The target was an EthD family reductase from Arthrobacter.

Target sequence: MYKLIFVTKRKAGLSQEEYFQHYAEVHFPLATAIPGLISYNQMPIVHGAWYGSDSFPDYDAVSEYTFESKEAADLAYASPEGIALNEDTGEFIDWDTVLTIPVEVNQSHTAAKHWVKNRVHQE

Starting nanobody sequence: QVQLVESGGGLVQAGGSLRLSCAASGFTGSIENVAWYRQAPGKEREWVAAIVDSGGSTKYADSVKGRFTISRDNAKNTVYLQMNSLKPEDTAVYYCYVMGRRGYWGQGTQVTVSA

Co-folded model of the target and the binder:
Amino acid sequence: MYKLIFVTKRKAGLSQEEYFQHYAEVHFPLATAIPGLISYNQMPIVHGAWYGSDSFPDYDAVSEYTFESKEAADLAYASPEGIALNEDTGEFIDWDTVLTIPVEVNQSHTAAKHWVKNRVHQE
Amino acid sequence: QVQLVESGGGLVQAGGSLRLSCAASGFTGSIENVAWYRQAPGKEREWVAAIVDSGGSTKYADSVKGRFTISRDNAKNTVYLQMNSLKPEDTAVYYCYVMGRRGYWGQGTQVTVSA
């Protein structure tokens, strides 16, 4: 598994509300259309630190794209859908400050049961 | 400054061939993923072909498969589009697009295919 992590700031002149509206309504459909995408997450940054974690005071969101491999990601971004997605990025994201973090997934764990099941049992 | 210069366009009869070049300058290192687009008068830009950095993988629009070949010379930072068996429907301005942290467009080269 290969992931692309983007840490993004809104483009100058946009409010956070305008940024997240465009992100959800325009960017999300474009992102989910790219070929070979396994998963995609838009994650607003929760400011106000976890146990003294690093702060990103000027950043608005983290995006996560998951592909089978780096080659799958490269082909996805070279496709017409990937180019359209990348062009849309320039409409609402400050390109000059984007942090791009490619990662591999060595190990992964997902709990088989959720708190939703536990909430039902709790009351 | 990043610059992309397309060349190799021109007038050709149907069934003929042209080779387009996209020469990149101002990039740090080799050019990344590259695509060719085209735009006919009064139409939206249309994706044609792509080549990616990770081993030269290529992809083509259905309308050009088997007729067009994209290739790259990383030493020259140049991408090529070999166009064979040209049809009047291939008439357009052809643009190269280099993906990186942000996308960069060339100025375009005109291809005209006469019946």

All structures and changes in binding were computational predictions, not laboratory measurements.

The first mutant combined R101E, R102Y and G103P in CDR3 (numbering is sequential along each chain). R101 had hydrogen-bonded to the backbone of target D96 and V98, R102 had met target W95 and formed a salt bridge with D96, and G103 had grazed N86. Following these mutations, the complex was predicted to be much less stable than with the starting design, which remained the reference. It could not be placed reliably, but losing both arginines near an acidic residue may have been costly.

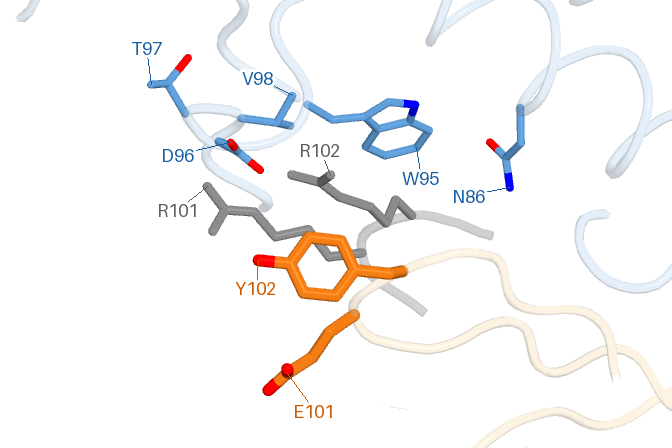
R101E and R102Y near target W95, D96 and V98, with old side chains gray, new ones orange and target residues blue. Throughout, dashed lines are the polar contacts of just the one model drawn; the text follows the consensus of the predictions, so the two can differ.

The next mutant joined A50Q and S54K in CDR2 with R101M. A50 had rested against target A78, S54 had hydrogen-bonded to D74, and R101 had bound the target backbone. This variant was predicted to bind worse. Its position on the target was uncertain, and no single mutation could be blamed.

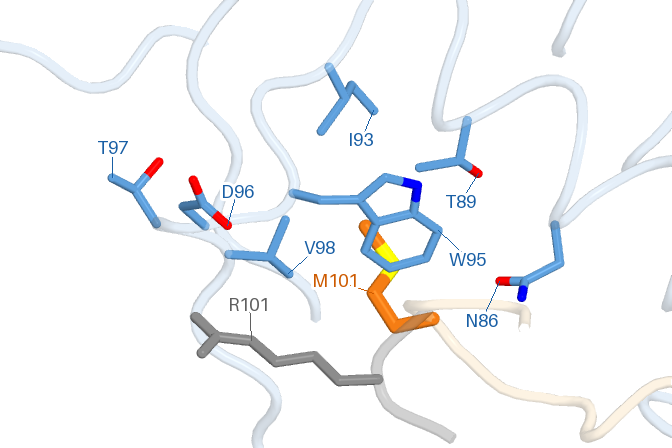
R101M near target D96 and V98, with the mutant laid onto the earlier design's pose.

A50L, V52Y and Y97M altered residues that had touched target A78, D74 and L75, and I83 and N86, respectively. Together they appeared to impair predicted binding. No dependable arrangement emerged, though two enlarged CDR2 side chains may have crowded the target helix.

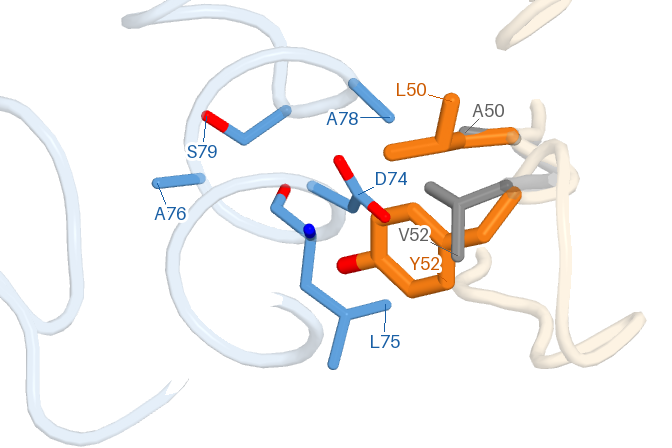
V52Y and A50L near target D74, L75 and A78, with the mutant laid onto the earlier design's pose.

V52S alone replaced the valine lying against target D74 and L75. Following this mutation, the modelled complex was less stable. The serine's contacts could not be established, but nonpolar contact with L75 may have been lost without compensation.

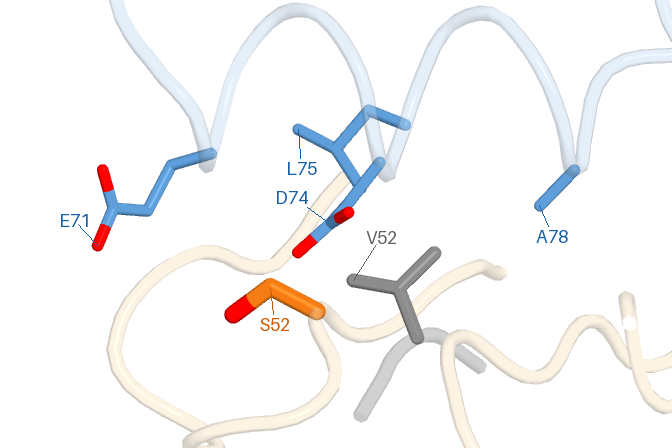
V52S near target E71, D74 and L75.

G103P was then tested alone, at the glycine that had only brushed target N86. The variant was predicted to bind much better and became the reference. P103 lay against target W95, which binder M99 now also reached while leaving Y77. Proline probably offered the indole a nonpolar surface and stiffened CDR3. The first mutant's loss therefore seemed to stem from its arginine replacements.

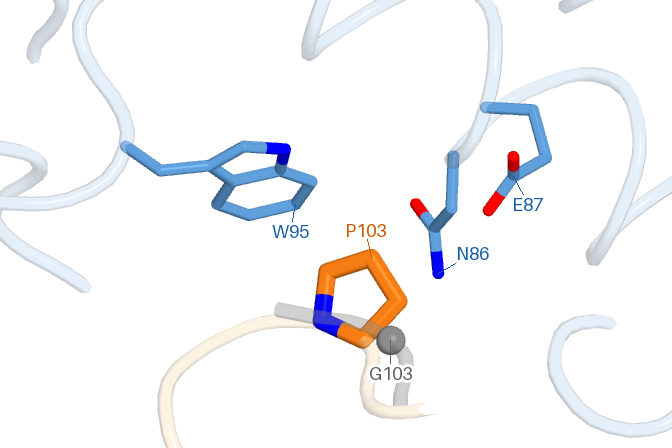
G103P near target N86, E87 and W95.

A50L, R101Q and R102G were introduced into this reference, where A50 touched target A78, R101 bound the backbone of D96 and V98, and R102 touched W95. The combination appeared to impair predicted binding severely. Its geometry was unresolved, but it again removed both arginines, with the leucine as another possible cause.

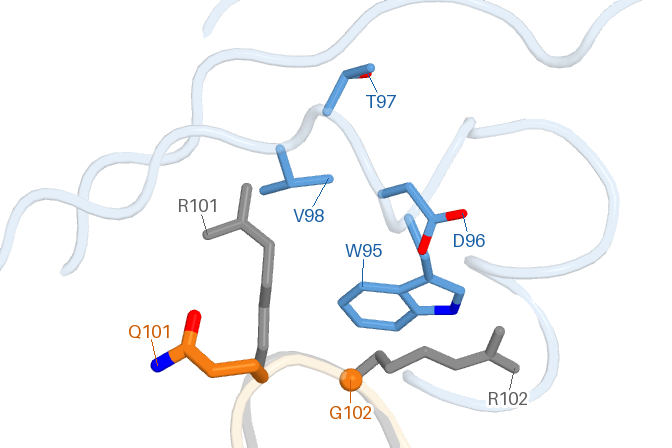
R101Q and R102G near target W95, D96 and V98, with the mutant laid onto the earlier design's pose.

Y97R replaced the CDR3 tyrosine resting on target I83. Following this mutation, the complex was computed to be much less stable. R97 hydrogen-bonded to target N86 and formed a salt bridge with E87, but left I83. Binder M99 shifted toward I83 and A78, while A50 and S57 lost their contacts with A78 and L75. The new polar bonds apparently could not replace an aromatic ring over a hydrophobic residue.

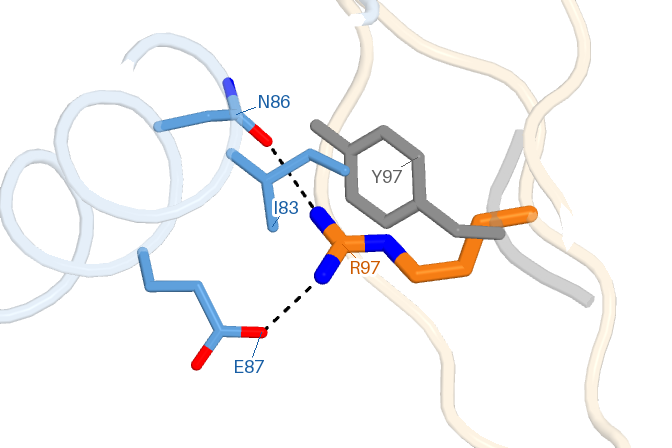
Y97R near target I83, N86 and E87.

N33Y in CDR1 was combined with V52S and M99F. N33 had touched target D74 and bonded to its backbone, V52 had met D74 and L75, and M99 had met N86 and W95. The variant was predicted to bind better and became the reference. Y33 spanned target D74, Y77 and A78 and hydrogen-bonded to N86, S52 bonded to E71, and F99 lay against W95. Binder D53 also gained contacts with K70 and D74, and S54 with E71. Credit could not be divided, but since V52S alone had been unfavorable, its effect probably depended on its neighbors.

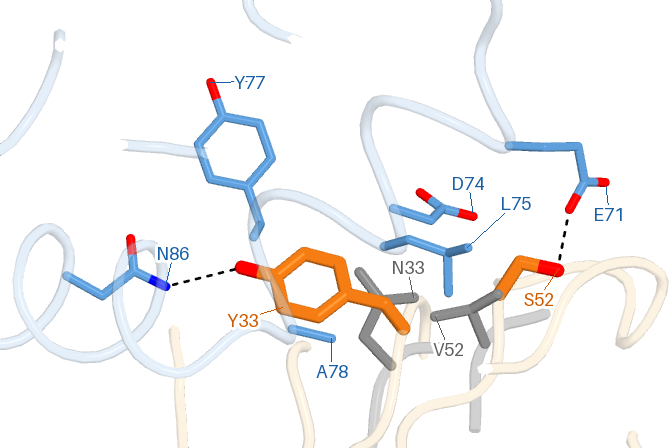
N33Y and V52S near target E71, D74, Y77, A78 and N86.

S52F replaced the serine that touched target D74 and hydrogen-bonded to E71. It appeared to impair predicted binding greatly. F52 met target D74 and A78 but could not bond to E71, and binder Y33, W47 and D53 lost interactions with D74, A78 and K70, respectively. The ring was probably too bulky to leave its neighbors in place.

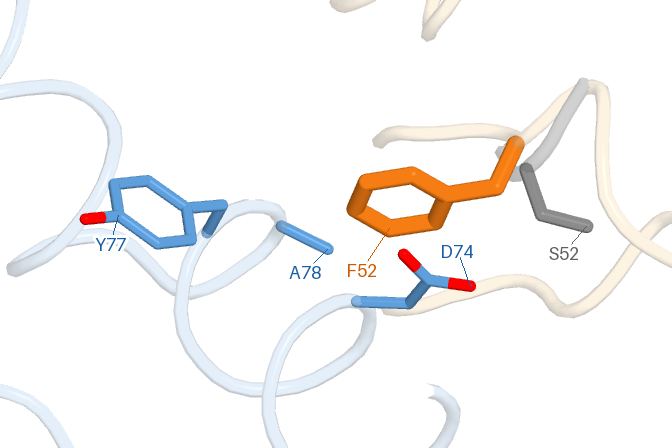
S52F near target D74, Y77 and A78, with the old binder laid onto the new pose.

E32Y, T58F and Y97L affected all three CDRs. E32 had formed a salt bridge with target K70, T58 had scarcely reached L75, and Y97 had covered I83 and bonded to N86. Following these mutations, the predicted complex was much less stable. No trustworthy structure resulted, although losing either the charge pair or the tyrosine could have contributed.

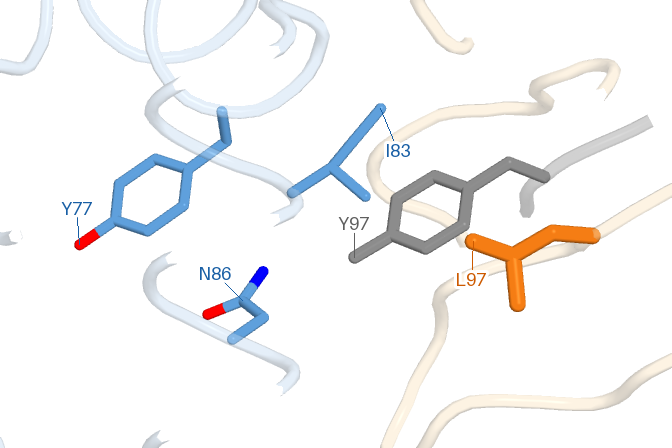
Y97L near target Y77, I83 and N86.

D53S changed a CDR2 aspartate that formed a salt bridge with target K70 and bonded through its backbone to D74, while holding its own negative charge close to D74. The variant was predicted to bind better and became the reference. S53 kept the backbone bond and added a side-chain hydrogen bond to D74. Relief of repulsion, together with this bond, apparently outweighed the lost salt bridge.

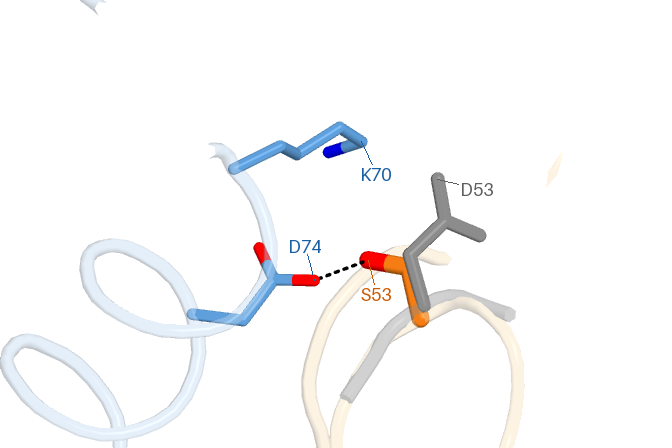
D53S near target K70 and D74.

E32G removed a CDR1 glutamate that likewise paired with target K70 and lay near the negative charge of D74. It appeared to impair predicted binding sharply. G32 made no lasting contact with the target. With D53 already gone, E32 may have been an essential partner for K70, and glycine may also have loosened the loop.

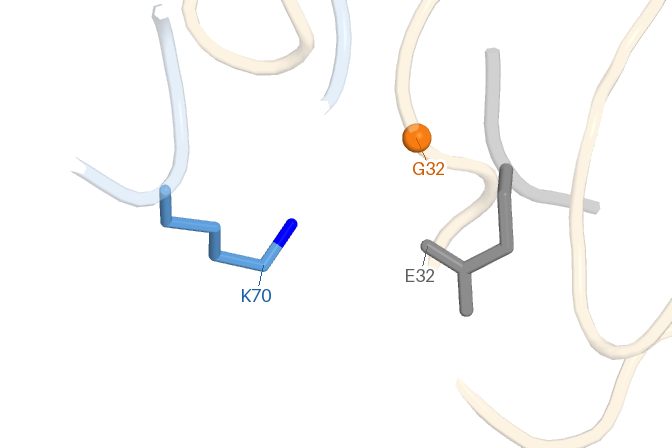
E32G near target K70.

S52K placed a positive charge where serine had engaged target E71 and D74. Following this mutation, the modelled complex was much less stable. The lysine could not be located with confidence, but, as with phenylalanine, size probably mattered, even though the charge complemented the site.

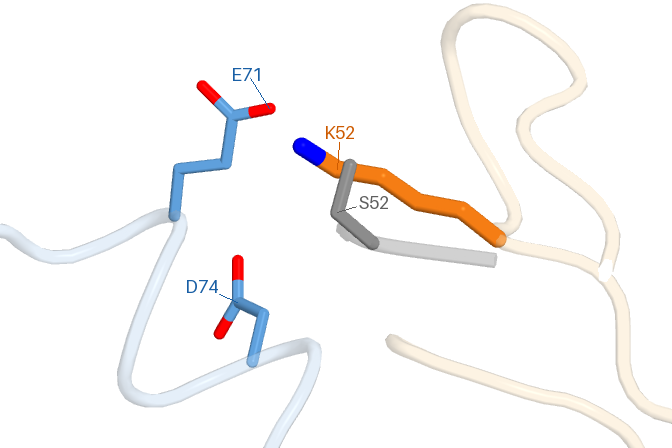
S52K near target E71 and D74.

Y33S shortened the residue that spanned target D74, Y77 and A78 and bonded to N86. The variant was predicted to bind worse. S33 touched only D74, bonding to its backbone. Binder A35 picked up A78 and F99 picked up Y77 and N86, but this apparently did not replace the tyrosine.

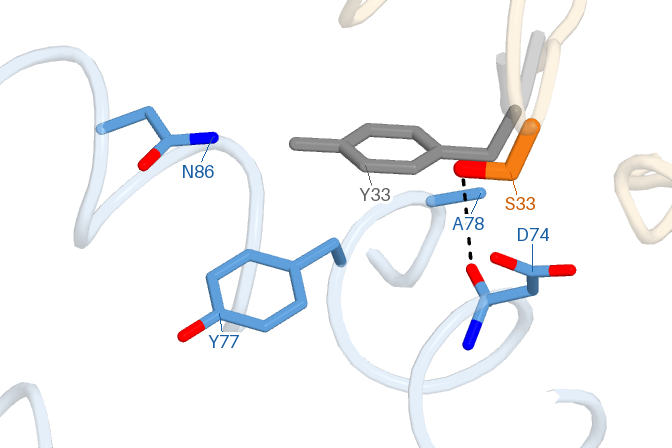
Y33S near target D74, Y77, A78 and N86.

Y33T put a branched hydroxyl side chain in place of the same tyrosine. It appeared to impair predicted binding markedly. T33 touched only target D74, without serine's backbone bond. Binder A35 and F99 again filled in, and in the framework R45 gained a salt bridge with target E87 while W105 lost its hydrogen bond there. The loss of the ring's reach was again the likely cause.

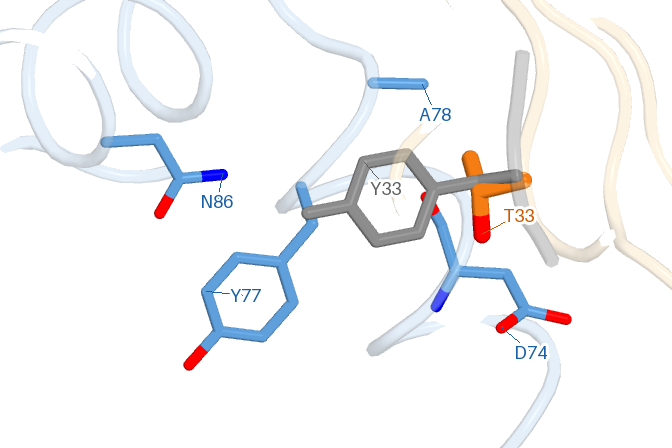
Y33T near target D74, Y77, A78 and N86.

S52A, F99W and P103G altered the serine bonded to target E71 and two residues lying against W95. Following these mutations, the complex was predicted to be less stable. A52 touched target E71, D74 and L75 without a hydrogen bond, W99 met N86 and W95, and G103 had no steady partner. Given proline's earlier benefit, its removal was a plausible cause, though the effects were not separated.

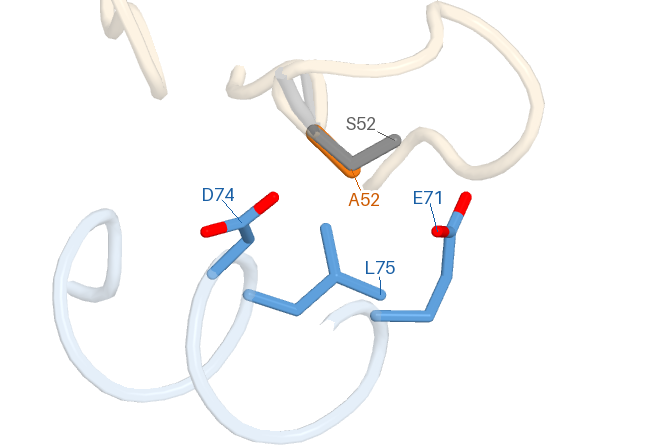
S52A near target E71, D74 and L75.

S53Q lengthened the serine that bonded to target D74 through both backbone and side chain. The variant was predicted to bind about as well, and the reference was retained. Q53 kept only the backbone bond, while binder S57 gained a backbone bond to E71. This suggested that removing the negative charge at position 53 had mattered more than adding a hydroxyl.

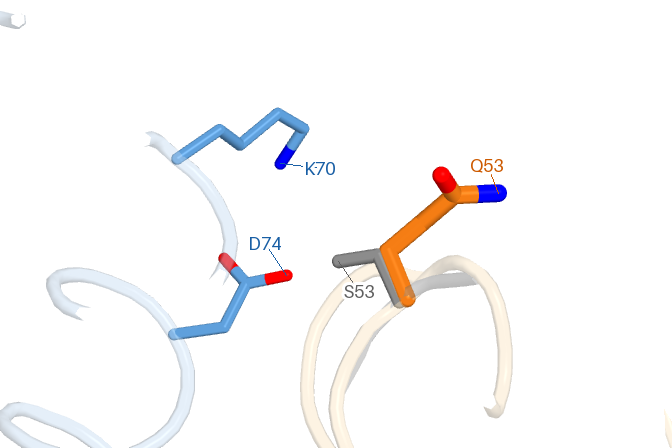
S53Q near target K70 and D74.

Y33P replaced the tyrosine stretching from target D74 to N86 with a compact, rigid ring. It appeared to impair predicted binding. P33 touched only D74, binder A35 and F99 took over some contacts, and W105 lost its bond to E87. All three smaller residues thus seemed to lack tyrosine's reach, although the contacts did not explain why threonine fared worst.

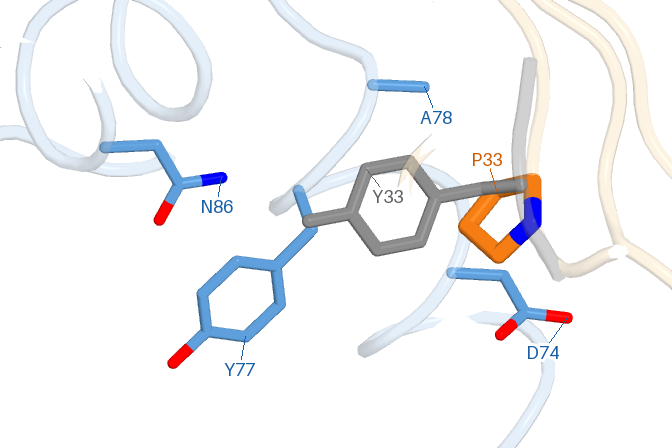
Y33P near target D74, Y77, A78 and N86.

The best design was the reference carrying N33Y, V52S, D53S, M99F and G103P. It was predicted to bind much better than the starting nanobody, with a confidently modelled interface.

Final sequence: QVQLVESGGGLVQAGGSLRLSCAASGFTGSIEYVAWYRQAPGKEREWVAAISSSGGSTKYADSVKGRFTISRDNAKNTVYLQMNSLKPEDTAVYYCYVFGRRPYWGQGTQVTVSA

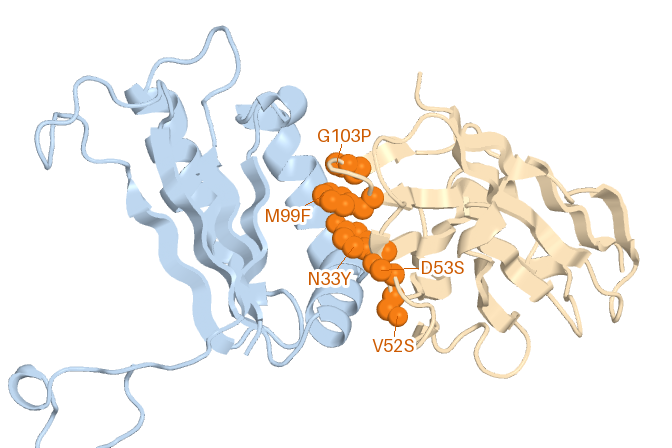
The final complex, with the target pale blue, the binder pale orange and side chains differing from the start as orange spheres.

Overall, the predictions favored a binder that met target E71 and D74 with neutral polar CDR2 residues: serines at 52, 54 and 57, and serine or glutamine at 53. They favored glutamate at binder position 32 for target K70, tyrosine at 33 to span D74 to N86, and tyrosine at 97 over I83. Target W95 was best served by proline at 103, alongside F99 and R102, which also paired with D96. Binder A50 and framework Y37, W47 and W105 completed the contact from target A78 to E87, though none was varied alone. The predictions disfavored large side chains at 52, negative charge at 53, small residues in place of Y33, glycine at 32, arginine at 97, and combinations that removed both R101 and R102.